Mutating a minibinder against a lipocalin-like protein

The target is a lipocalin-like protein from Verrucomicrobiota.

Target sequence: MRIRSLLAFAALTFAALGASAAQSGFAGTWKLDVAASSPIKPWDTDTRTITLDGDSLSIARHLTWGKDRGADDLTRAKLDARTVTTTPMTYWLDTWYNNAYIGGDKQQHVTGAWIEPNRVFKLDRQLTLEAQQGDVPVHIYDEYHLSADGHTLKVLEIRSTRDQPLTFVFTRA

Starting binder sequence: MIDFKSDYSVAALVTTESGNEYVLEKKRKNNRYYLKVWKLDGSKSTKIASATIEEVDEKESKKAIKEAFKELLAKYD

A model of the two together, with the target as the first chain:
């Protein structure tokens, strides 16, 4: 009954050998540089925590305004150019649709792909807004660009609901 | 699967050899492509060029769009 203890020690040894080499440059917590970015009204801050395990991407956003208000959302994707990942979503938190409810199937649908491996990825995000006059389909296109030194993240965003592109600049928190 | 016939809007963020940053926006709507070139200055974007391309087939349309962006950047960068 002691064979299990030896396997546990071996597993720890393997984890230690690979940990530093596998970390993605996108992974971590990123803080928006508001002055360098497109407006995020009504929000004051945007913090994004990115995990990336192989091609499995997660972006958790924490937005705040005032001293006691905050909101969170989650975007998940596979960066394989074909898999549609769905995540429940109640609100579209971005500037023009603060407090706008998600209609339809109440999901955000995301496909993602590498444009440049380990440096640039894209997301195609689909959601439906619930409005009094009917549902409104929304397409959001993102490009996440990691700087060569790994200290800056720039996000290009195109929304079907507005004309001008948005750019957001993040530094590591 | 991306449908060649779908309406959509996508873009690329590029930096040219001169160091200028642009957003190359492609919108497909009603069997046409609307191309826009936005020049970035910090967080501000300004549309400096646009073009409309009638859709043909996927291969020829992709080639025409690529050449149009190349021409617009060569003219305005």
């Amino acid at each position: 009954m002691r064979i299990r203890s030896l396997l546990a020690f071996a597993a720890l040894t393997f984890a230690a050998l690979g940990a530093s080499a596998a970390q993605s440059g996108f992974a971590g917590t990123w803080k928006l540089d508001v002055a360098a970015s497109s407006p995020i009204k009504p929000w004051d801050t945007d913090t994004r925590t990115i995990t990336l395990d192989g091609d499995s991407l997660s972006i958790a956003r924490h937005l705040t305004w005032g001293k006691d208000r905050g909101a969170d959302d989650l975007t998940r994707a596979k960066l394989d150019a074909r898999t549609v990942t769905t995540t429940p979503m109640t609100y579209w938190l971005d500037t023009w649709y603060n407090n706008a409810y998600i209609g339809g199937d109440k999901q955000q649908h995301v496909t993602g792909a590498w444009i440049e491996p380990n440096r640039v990825f894209k997301l195609d995000r689909q959601l439906t807004l619930e409005a009094q006059q009917g549902d409104v389909p929304v397409h959001i296109y993102d490009e996440y660009h990691l700087s060569a030194d790994g200290h800056t993240l720039k996000v290009l965003e195109i929304r079907s609901t507005r004309d001008q592109p948005l750019t957001f600049v993040f530094t590591r928190a | 699967m991306i449908d060649f016939k779908s309406d959509y809007s996508v873009a690329a963020l590029v930096t040219t050899e001169s160091g200028n940053e642009y957003v190359l926006e492609k919108k497909r709507k009603n069997n046409r492509y609307y191309l826009k070139v936005w020049k970035l200055d910090g967080s501000k974007s300004t549309k400096i060029a646009s073009a409309t391309i009638e859709e043909v087939d996927e291969k020829e349309s992709k080639k025409a769009i690529k050449e149009a962006f190349k021409e617009l950047l060569a003219k305005y960068d």

All structures and binding effects here are predicted rather than measured, and they may be mistaken.

Q: What happens with serine in place of Tyr8 and alanine in place of Leu13, both on the binder's first strand? Tyr8 only grazes the target's His139. Leu13 makes a backbone hydrogen bond to the target's Glu143 and lies against His145, Lys154 and Leu156.

A: The mutant is predicted to be severely damaging, with no reliable bound pose. Alanine probably leaves too little side chain to cover the patch under Leu13, though the loss of Tyr8 could also matter. The starting design remains the incumbent, the best so far.

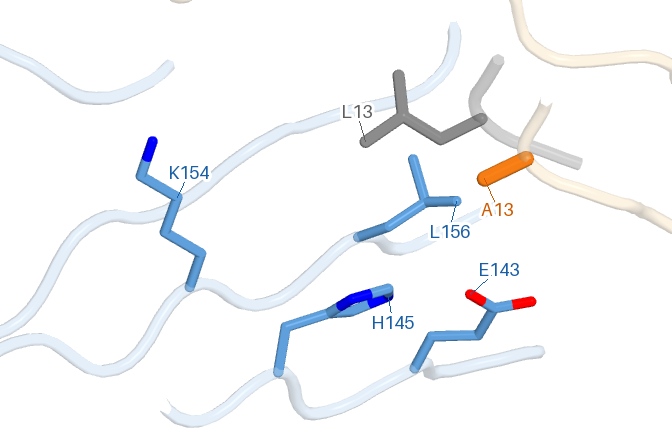
Alanine in place of binder Leu13 near target Glu143, His145, Lys154 and Leu156, with the old side chain gray, the new one orange and the target's residues blue. Dashes in these pictures mark polar contacts in a single prediction; a bond that most other predictions lack is treated as absent in the text.

Q: How about phenylalanine in place of Leu13, with histidine in place of Glu21? Glu21, on the binder's second strand, forms a salt bridge with the same target Lys154 that Leu13 touches.

A: The calculation strongly disfavors the pair and cannot place the binder with confidence. A rigid ring may fit poorly where leucine sat, and histidine lacks the negative charge that complements lysine. Either could be responsible, and neither is kept.

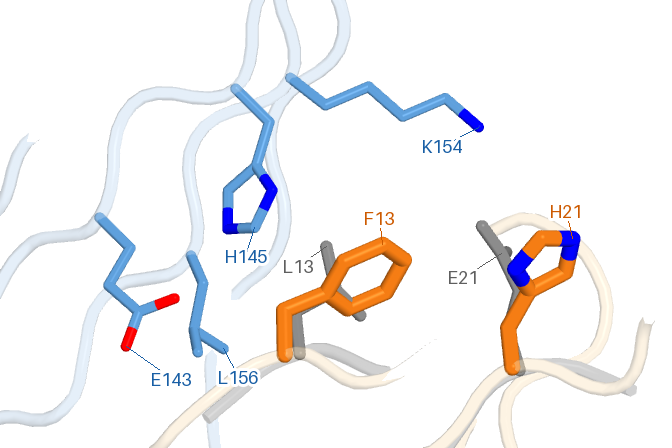
Phenylalanine in place of binder Leu13 and histidine in place of Glu21, beside target Glu143, His145, Lys154 and Leu156.

Q: What does proline in place of Ser45 do? This serine, on the binder's fourth strand, makes a backbone hydrogen bond to the target's Gln164.

A: The modelled interface improves, and this mutant becomes the incumbent. The hydrogen bond goes, but Pro45 rests against both Gln164 and Pro165 in a target loop. Elsewhere, binder Ile2 meets target Gln126, and binder Ser43 gains a hydrogen bond to the backbone of target Ser37. Proline's nonpolar ring and restricted backbone plausibly give a snugger fit against the loop.

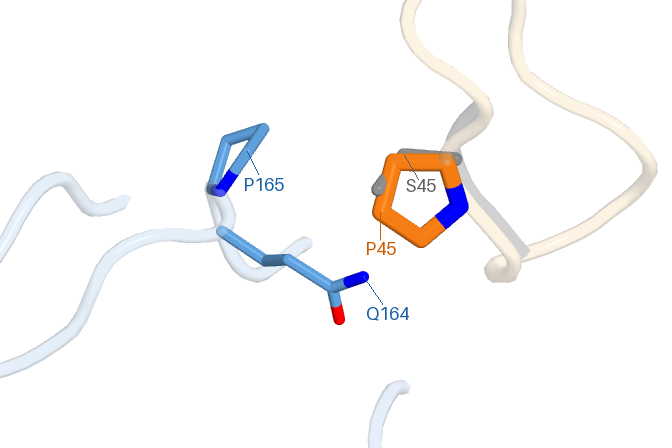
Proline in place of binder Ser45, next to target Gln164 and Pro165.

Q: Suppose the binder has serine in place of Leu13 and serine in place of Pro45? The leucine covers target His145, Lys154 and Leu156, while the proline contacts Gln164 and Pro165.

A: This is predicted to destabilize the complex greatly, and no convincing pose emerges. The mutant amounts to the starting design with only position 13 changed. Since that design does dock in the model, the result points to Leu13, whose nonpolar bulk a small polar serine presumably cannot replace. The incumbent stands.

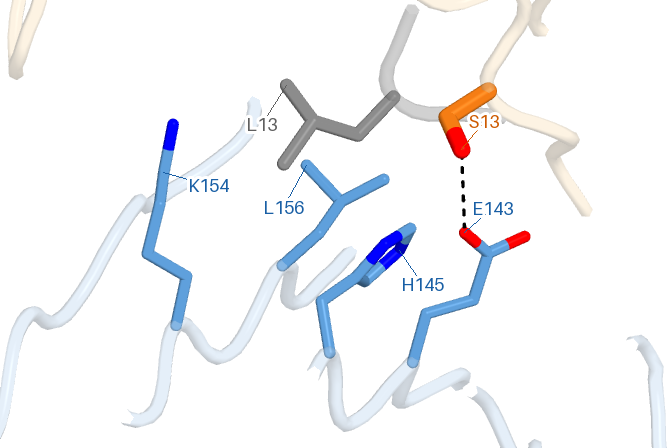
Serine in place of binder Leu13, facing target Glu143, His145, Lys154 and Leu156.

Q: At those same two contact sites, what about lysine in place of Leu13 and valine in place of Pro45?

A: The modelled interface deteriorates sharply, leaving the binder's position uncertain. Lysine would bring a positive charge close to the target's Lys154, a likely source of repulsion, although valine's share cannot be separated out. Both mutations are dropped.

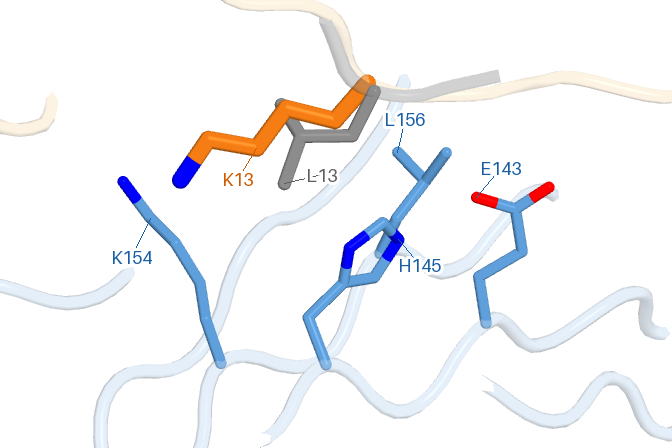
Lysine in place of binder Leu13, overlaid on the incumbent's pose with target Glu143, His145, Lys154 and Leu156.

Q: What comes of tryptophan in place of Glu21 and methionine in place of Ser43? Glu21 pairs with target Lys154. Ser43, in a binder loop, touches target Ser37 and hydrogen bonds to its backbone.

A: The combination is predicted to be very damaging, yields no trustworthy pose and is set aside. Tryptophan cannot form the salt bridge, methionine has no hydroxyl, and both need more room. Lost polar contacts and crowding are both reasonable explanations.

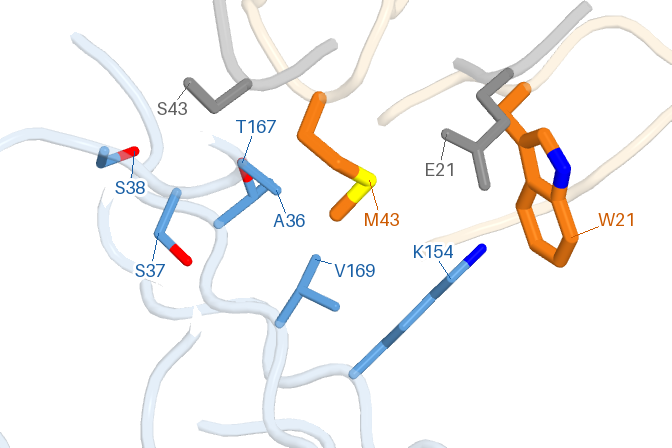
Methionine in place of binder Ser43 and tryptophan in place of Glu21, with target residues including Ser37, Ser38, Lys154 and Thr167.

Q: How does isoleucine in place of Ser9 fare? This first-strand serine makes only glancing contact with the target's His139, Tyr141 and Ile158.

A: It is disfavored by the calculation, so Ser9 stays. Ile9 does settle against target Ile158 and Ser160, and those contacts do not explain the decline. Added nonpolar contact alone seems insufficient here.

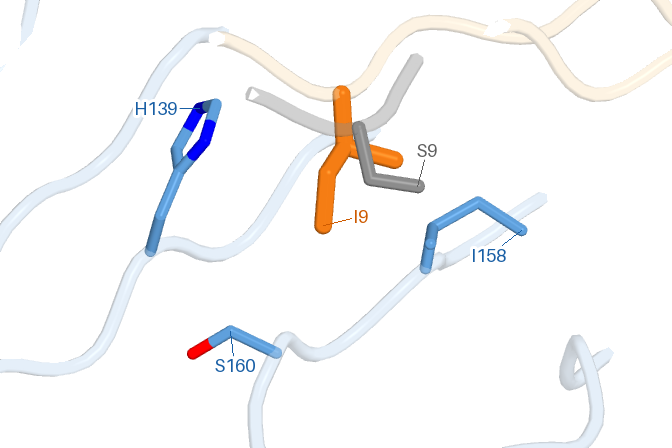
Isoleucine in place of binder Ser9, near target His139, Ile158 and Ser160.

Q: What about glutamate in place of Val10 together with aspartate in place of Ser43? Val10, on the binder's first strand, leans on target Tyr141, and Ser43 contacts target Ser37.

A: The mutant is predicted to destabilize the complex severely, with no dependable docking, and is discarded. Glutamate puts a charge at a nonpolar contact, while aspartate normally cannot donate a hydrogen bond to a backbone carbonyl as serine can. Both may contribute.

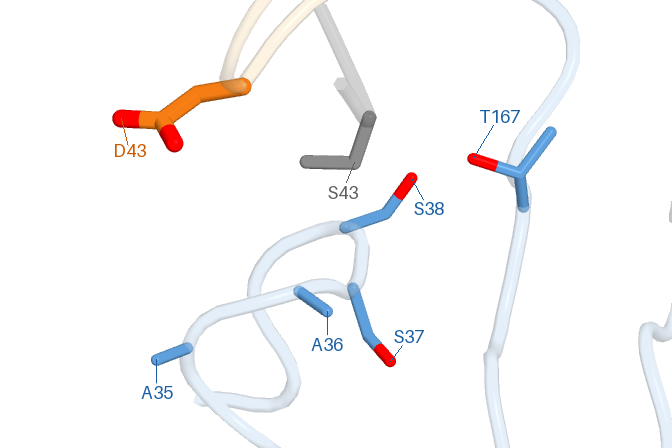
Aspartate in place of binder Ser43, near target Ala35, Ala36, Ser37, Ser38 and Thr167.

Q: What does leucine in place of Val10 do to the contact with target Tyr141?

A: The modelled interface deteriorates, and the incumbent holds. Leu10 touches target His139 as well as Tyr141. Binder Ser9 and Ala11 also come to rest on Tyr141 and binder Lys5 reaches target Ile115, while Ile2 leaves target Gln126. The extra contacts bring no net gain, perhaps because leucine lacks the branching next to the backbone that suits valine to a strand.

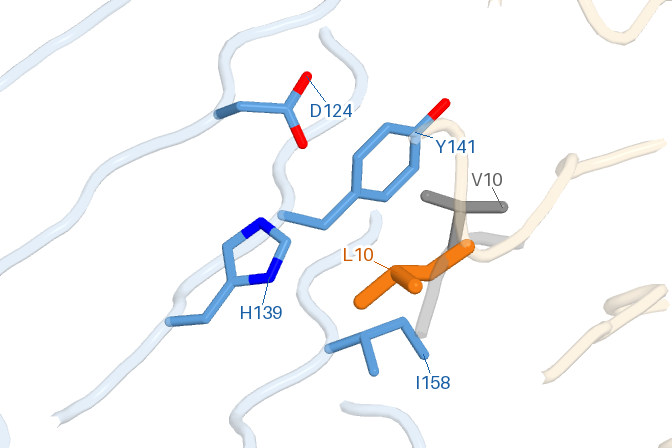
Leucine in place of binder Val10, among target Asp124, His139, Tyr141 and Ile158.

Q: And isoleucine in place of Val10, against the same tyrosine?

A: This mutation is predicted to be tolerated, faring about as well as the incumbent without displacing it. Ile10 keeps the Tyr141 contact. Binder Met1 gains a backbone hydrogen bond to target Thr111, and Ile2 loses target Gln126. Isoleucine is as large as leucine but branches like valine, which suggests that shape matters at this position.

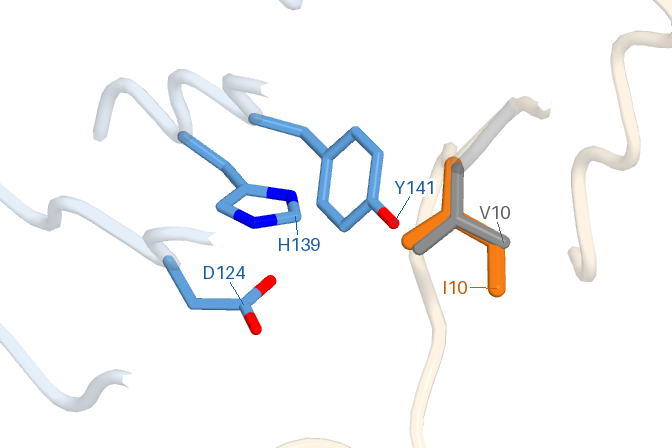
Isoleucine in place of binder Val10, with target Asp124, His139 and Tyr141.

Q: What is the effect of alanine in place of Glu21, the binder's salt-bridge partner for target Lys154?

A: The calculation disfavors it heavily and finds no credible pose, so Glu21 is retained. This single mutation is informative because alanine removes the charge without adding bulk. The salt bridge appears central, and its loss could also account for the earlier mutants with histidine or tryptophan here.

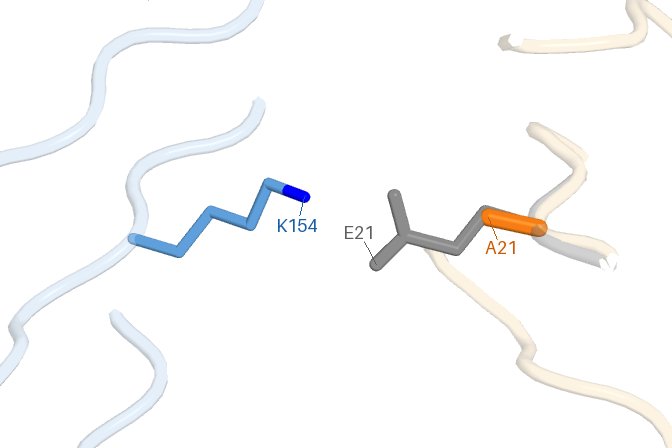
Alanine in place of binder Glu21, overlaid on the incumbent's pose beside target Lys154.

Q: How does the binder do with arginine in place of Ser9 and alanine in place of Ser43? Ser9 brushes target His139, Tyr141 and Ile158, while Ser43 touches and hydrogen bonds to target Ser37.

A: The pair is predicted to be advantageous, and both mutations join Pro45 in the new incumbent. The pose shifts. Arg9 lies along target Ile158 and hydrogen bonds to the backbone of Arg159, Arg162 and Asp163, while Ala43 still touches Ser37 without the hydrogen bond. Arginine's long stem and polar tip seem well matched to a nonpolar residue beside exposed backbone, but this mutant alone cannot apportion the credit.

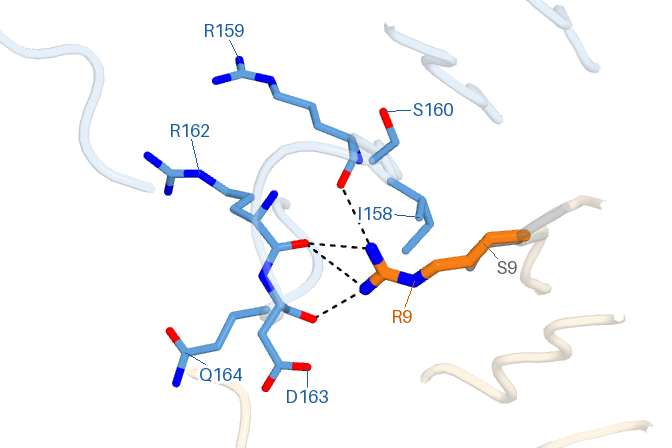
Arginine in place of binder Ser9, with target Ile158, Arg159, Ser160, Arg162, Asp163 and Gln164.

Q: What follows from valine in place of Arg9, which contacts target Ile158 and the backbone just beyond it?

A: The change is predicted to destabilize the complex, and Arg9 stays. Val9 keeps the Ile158 contact but loses arginine's hydrogen bonds, and a backbone bond regained between binder Ala11 and target Tyr141 does not compensate. Together with the isoleucine result, this suggests that position 9 benefits from reach and hydrogen bond donors.

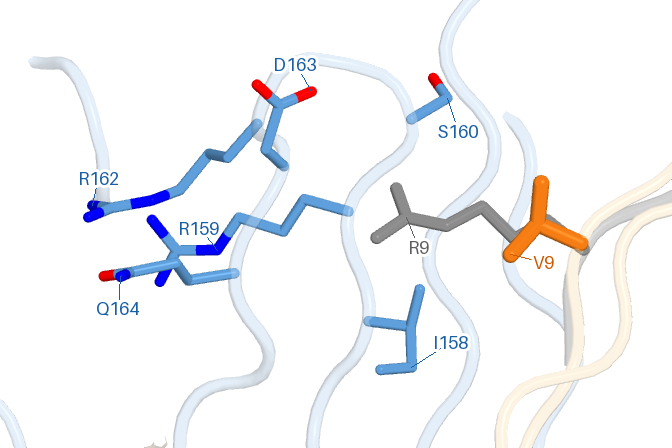
Valine in place of binder Arg9, near target Ile158, Arg159, Arg162 and Asp163.

Q: What about aspartate in place of Glu25, a second-strand binder residue that scarcely reaches target Asp163?

A: The modelled interface is about as good as before, and the incumbent is unchanged. Asp25 is just as marginal a contact. Binder Ala11 regains its backbone bond to target Tyr141, while Arg9 loses its bond to target Arg159. Keeping the same charge at a peripheral site probably disturbs little.

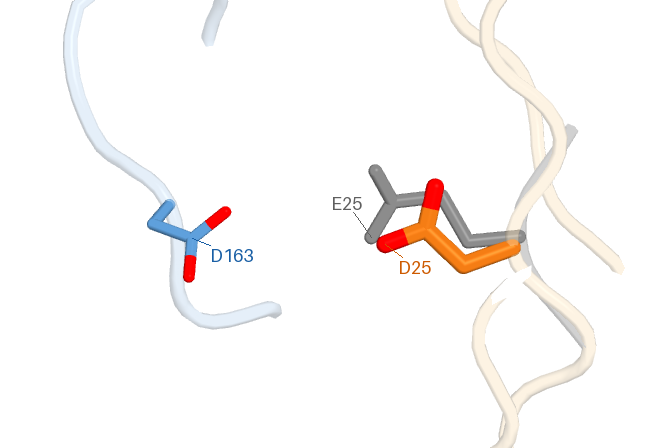
Aspartate in place of binder Glu25, near target Asp163.

Q: How about valine in place of Ala68, which sits in the binder's helix and has no lasting contact with the target?

A: It is predicted to be tolerated, with no real gain, and is not carried forward. Val68 also stays clear of the target, which likely explains the indifference.

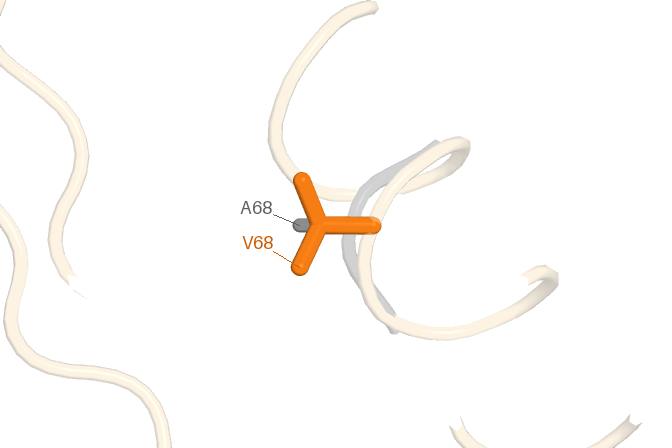
Valine in place of binder Ala68, with no target residue near enough to draw.

Q: What happens with asparagine in place of Asp7 and glutamate in place of Val10? Asp7, in a binder loop, makes no steady target contact, and Val10 rests on target Tyr141.

A: The mutant is disfavored by the calculation and is not adopted. The pose shifts, and Asn7 remains off the interface. Glu10 touches Tyr141 and hydrogen bonds to target His139, but it sits near the like charge of target Asp124, with which binder Ile2 loses contact. Repulsion may outweigh the new bond, though glutamate is never tested alone.

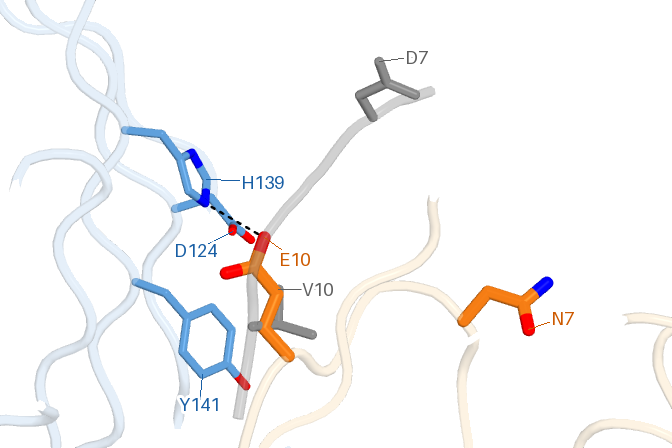
Glutamate in place of binder Val10 and asparagine in place of Asp7, with target Asp124, His139 and Tyr141.

The best design overall carries arginine in place of Ser9, alanine in place of Ser43 and proline in place of Ser45. The calculation favors it over the start by a wide margin and models its interface with confidence.

Final binder sequence: MIDFKSDYRVAALVTTESGNEYVLEKKRKNNRYYLKVWKLDGAKPTKIASATIEEVDEKESKKAIKEAFKELLAKYD

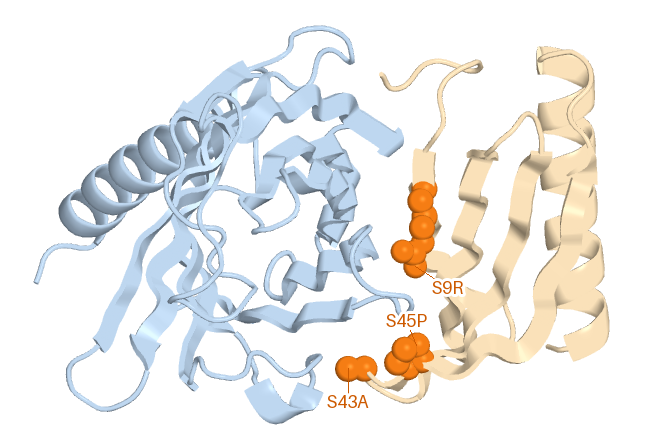
The whole final complex, with the target pale blue, the binder pale orange and the side chains that differ from the start as orange spheres.

Against this target, the predictions favor a binder that meets Lys154 with both a leucine at position 13, which also covers His145 and Leu156, and a negatively charged glutamate at position 21. Along the binder's first strand, they favor valine or isoleucine at position 10 against target Tyr141, and arginine at position 9 to cross target Ile158 and bond to the backbone beyond. Proline at position 45 suits the target's Gln164 and Pro165, and a small residue at position 43 appears to fit beside its Ser37.

Other modelled contacts are never varied, so their importance is untested. Binder Ile2 touches target Asp124, Ala11 touches Ile158, Val23 covers Leu156 and Pro165, Lys36 forms a salt bridge with Asp163, and Trp38 lies along Asp163 to Pro165.

The predictions argue most strongly against replacing the binder's Leu13 or removing the charge of Glu21. They also discourage branched nonpolar residues at position 9 and leucine at position 10. On the weaker evidence of paired mutations, glutamate at position 10 and methionine or aspartate at position 43 are best avoided too.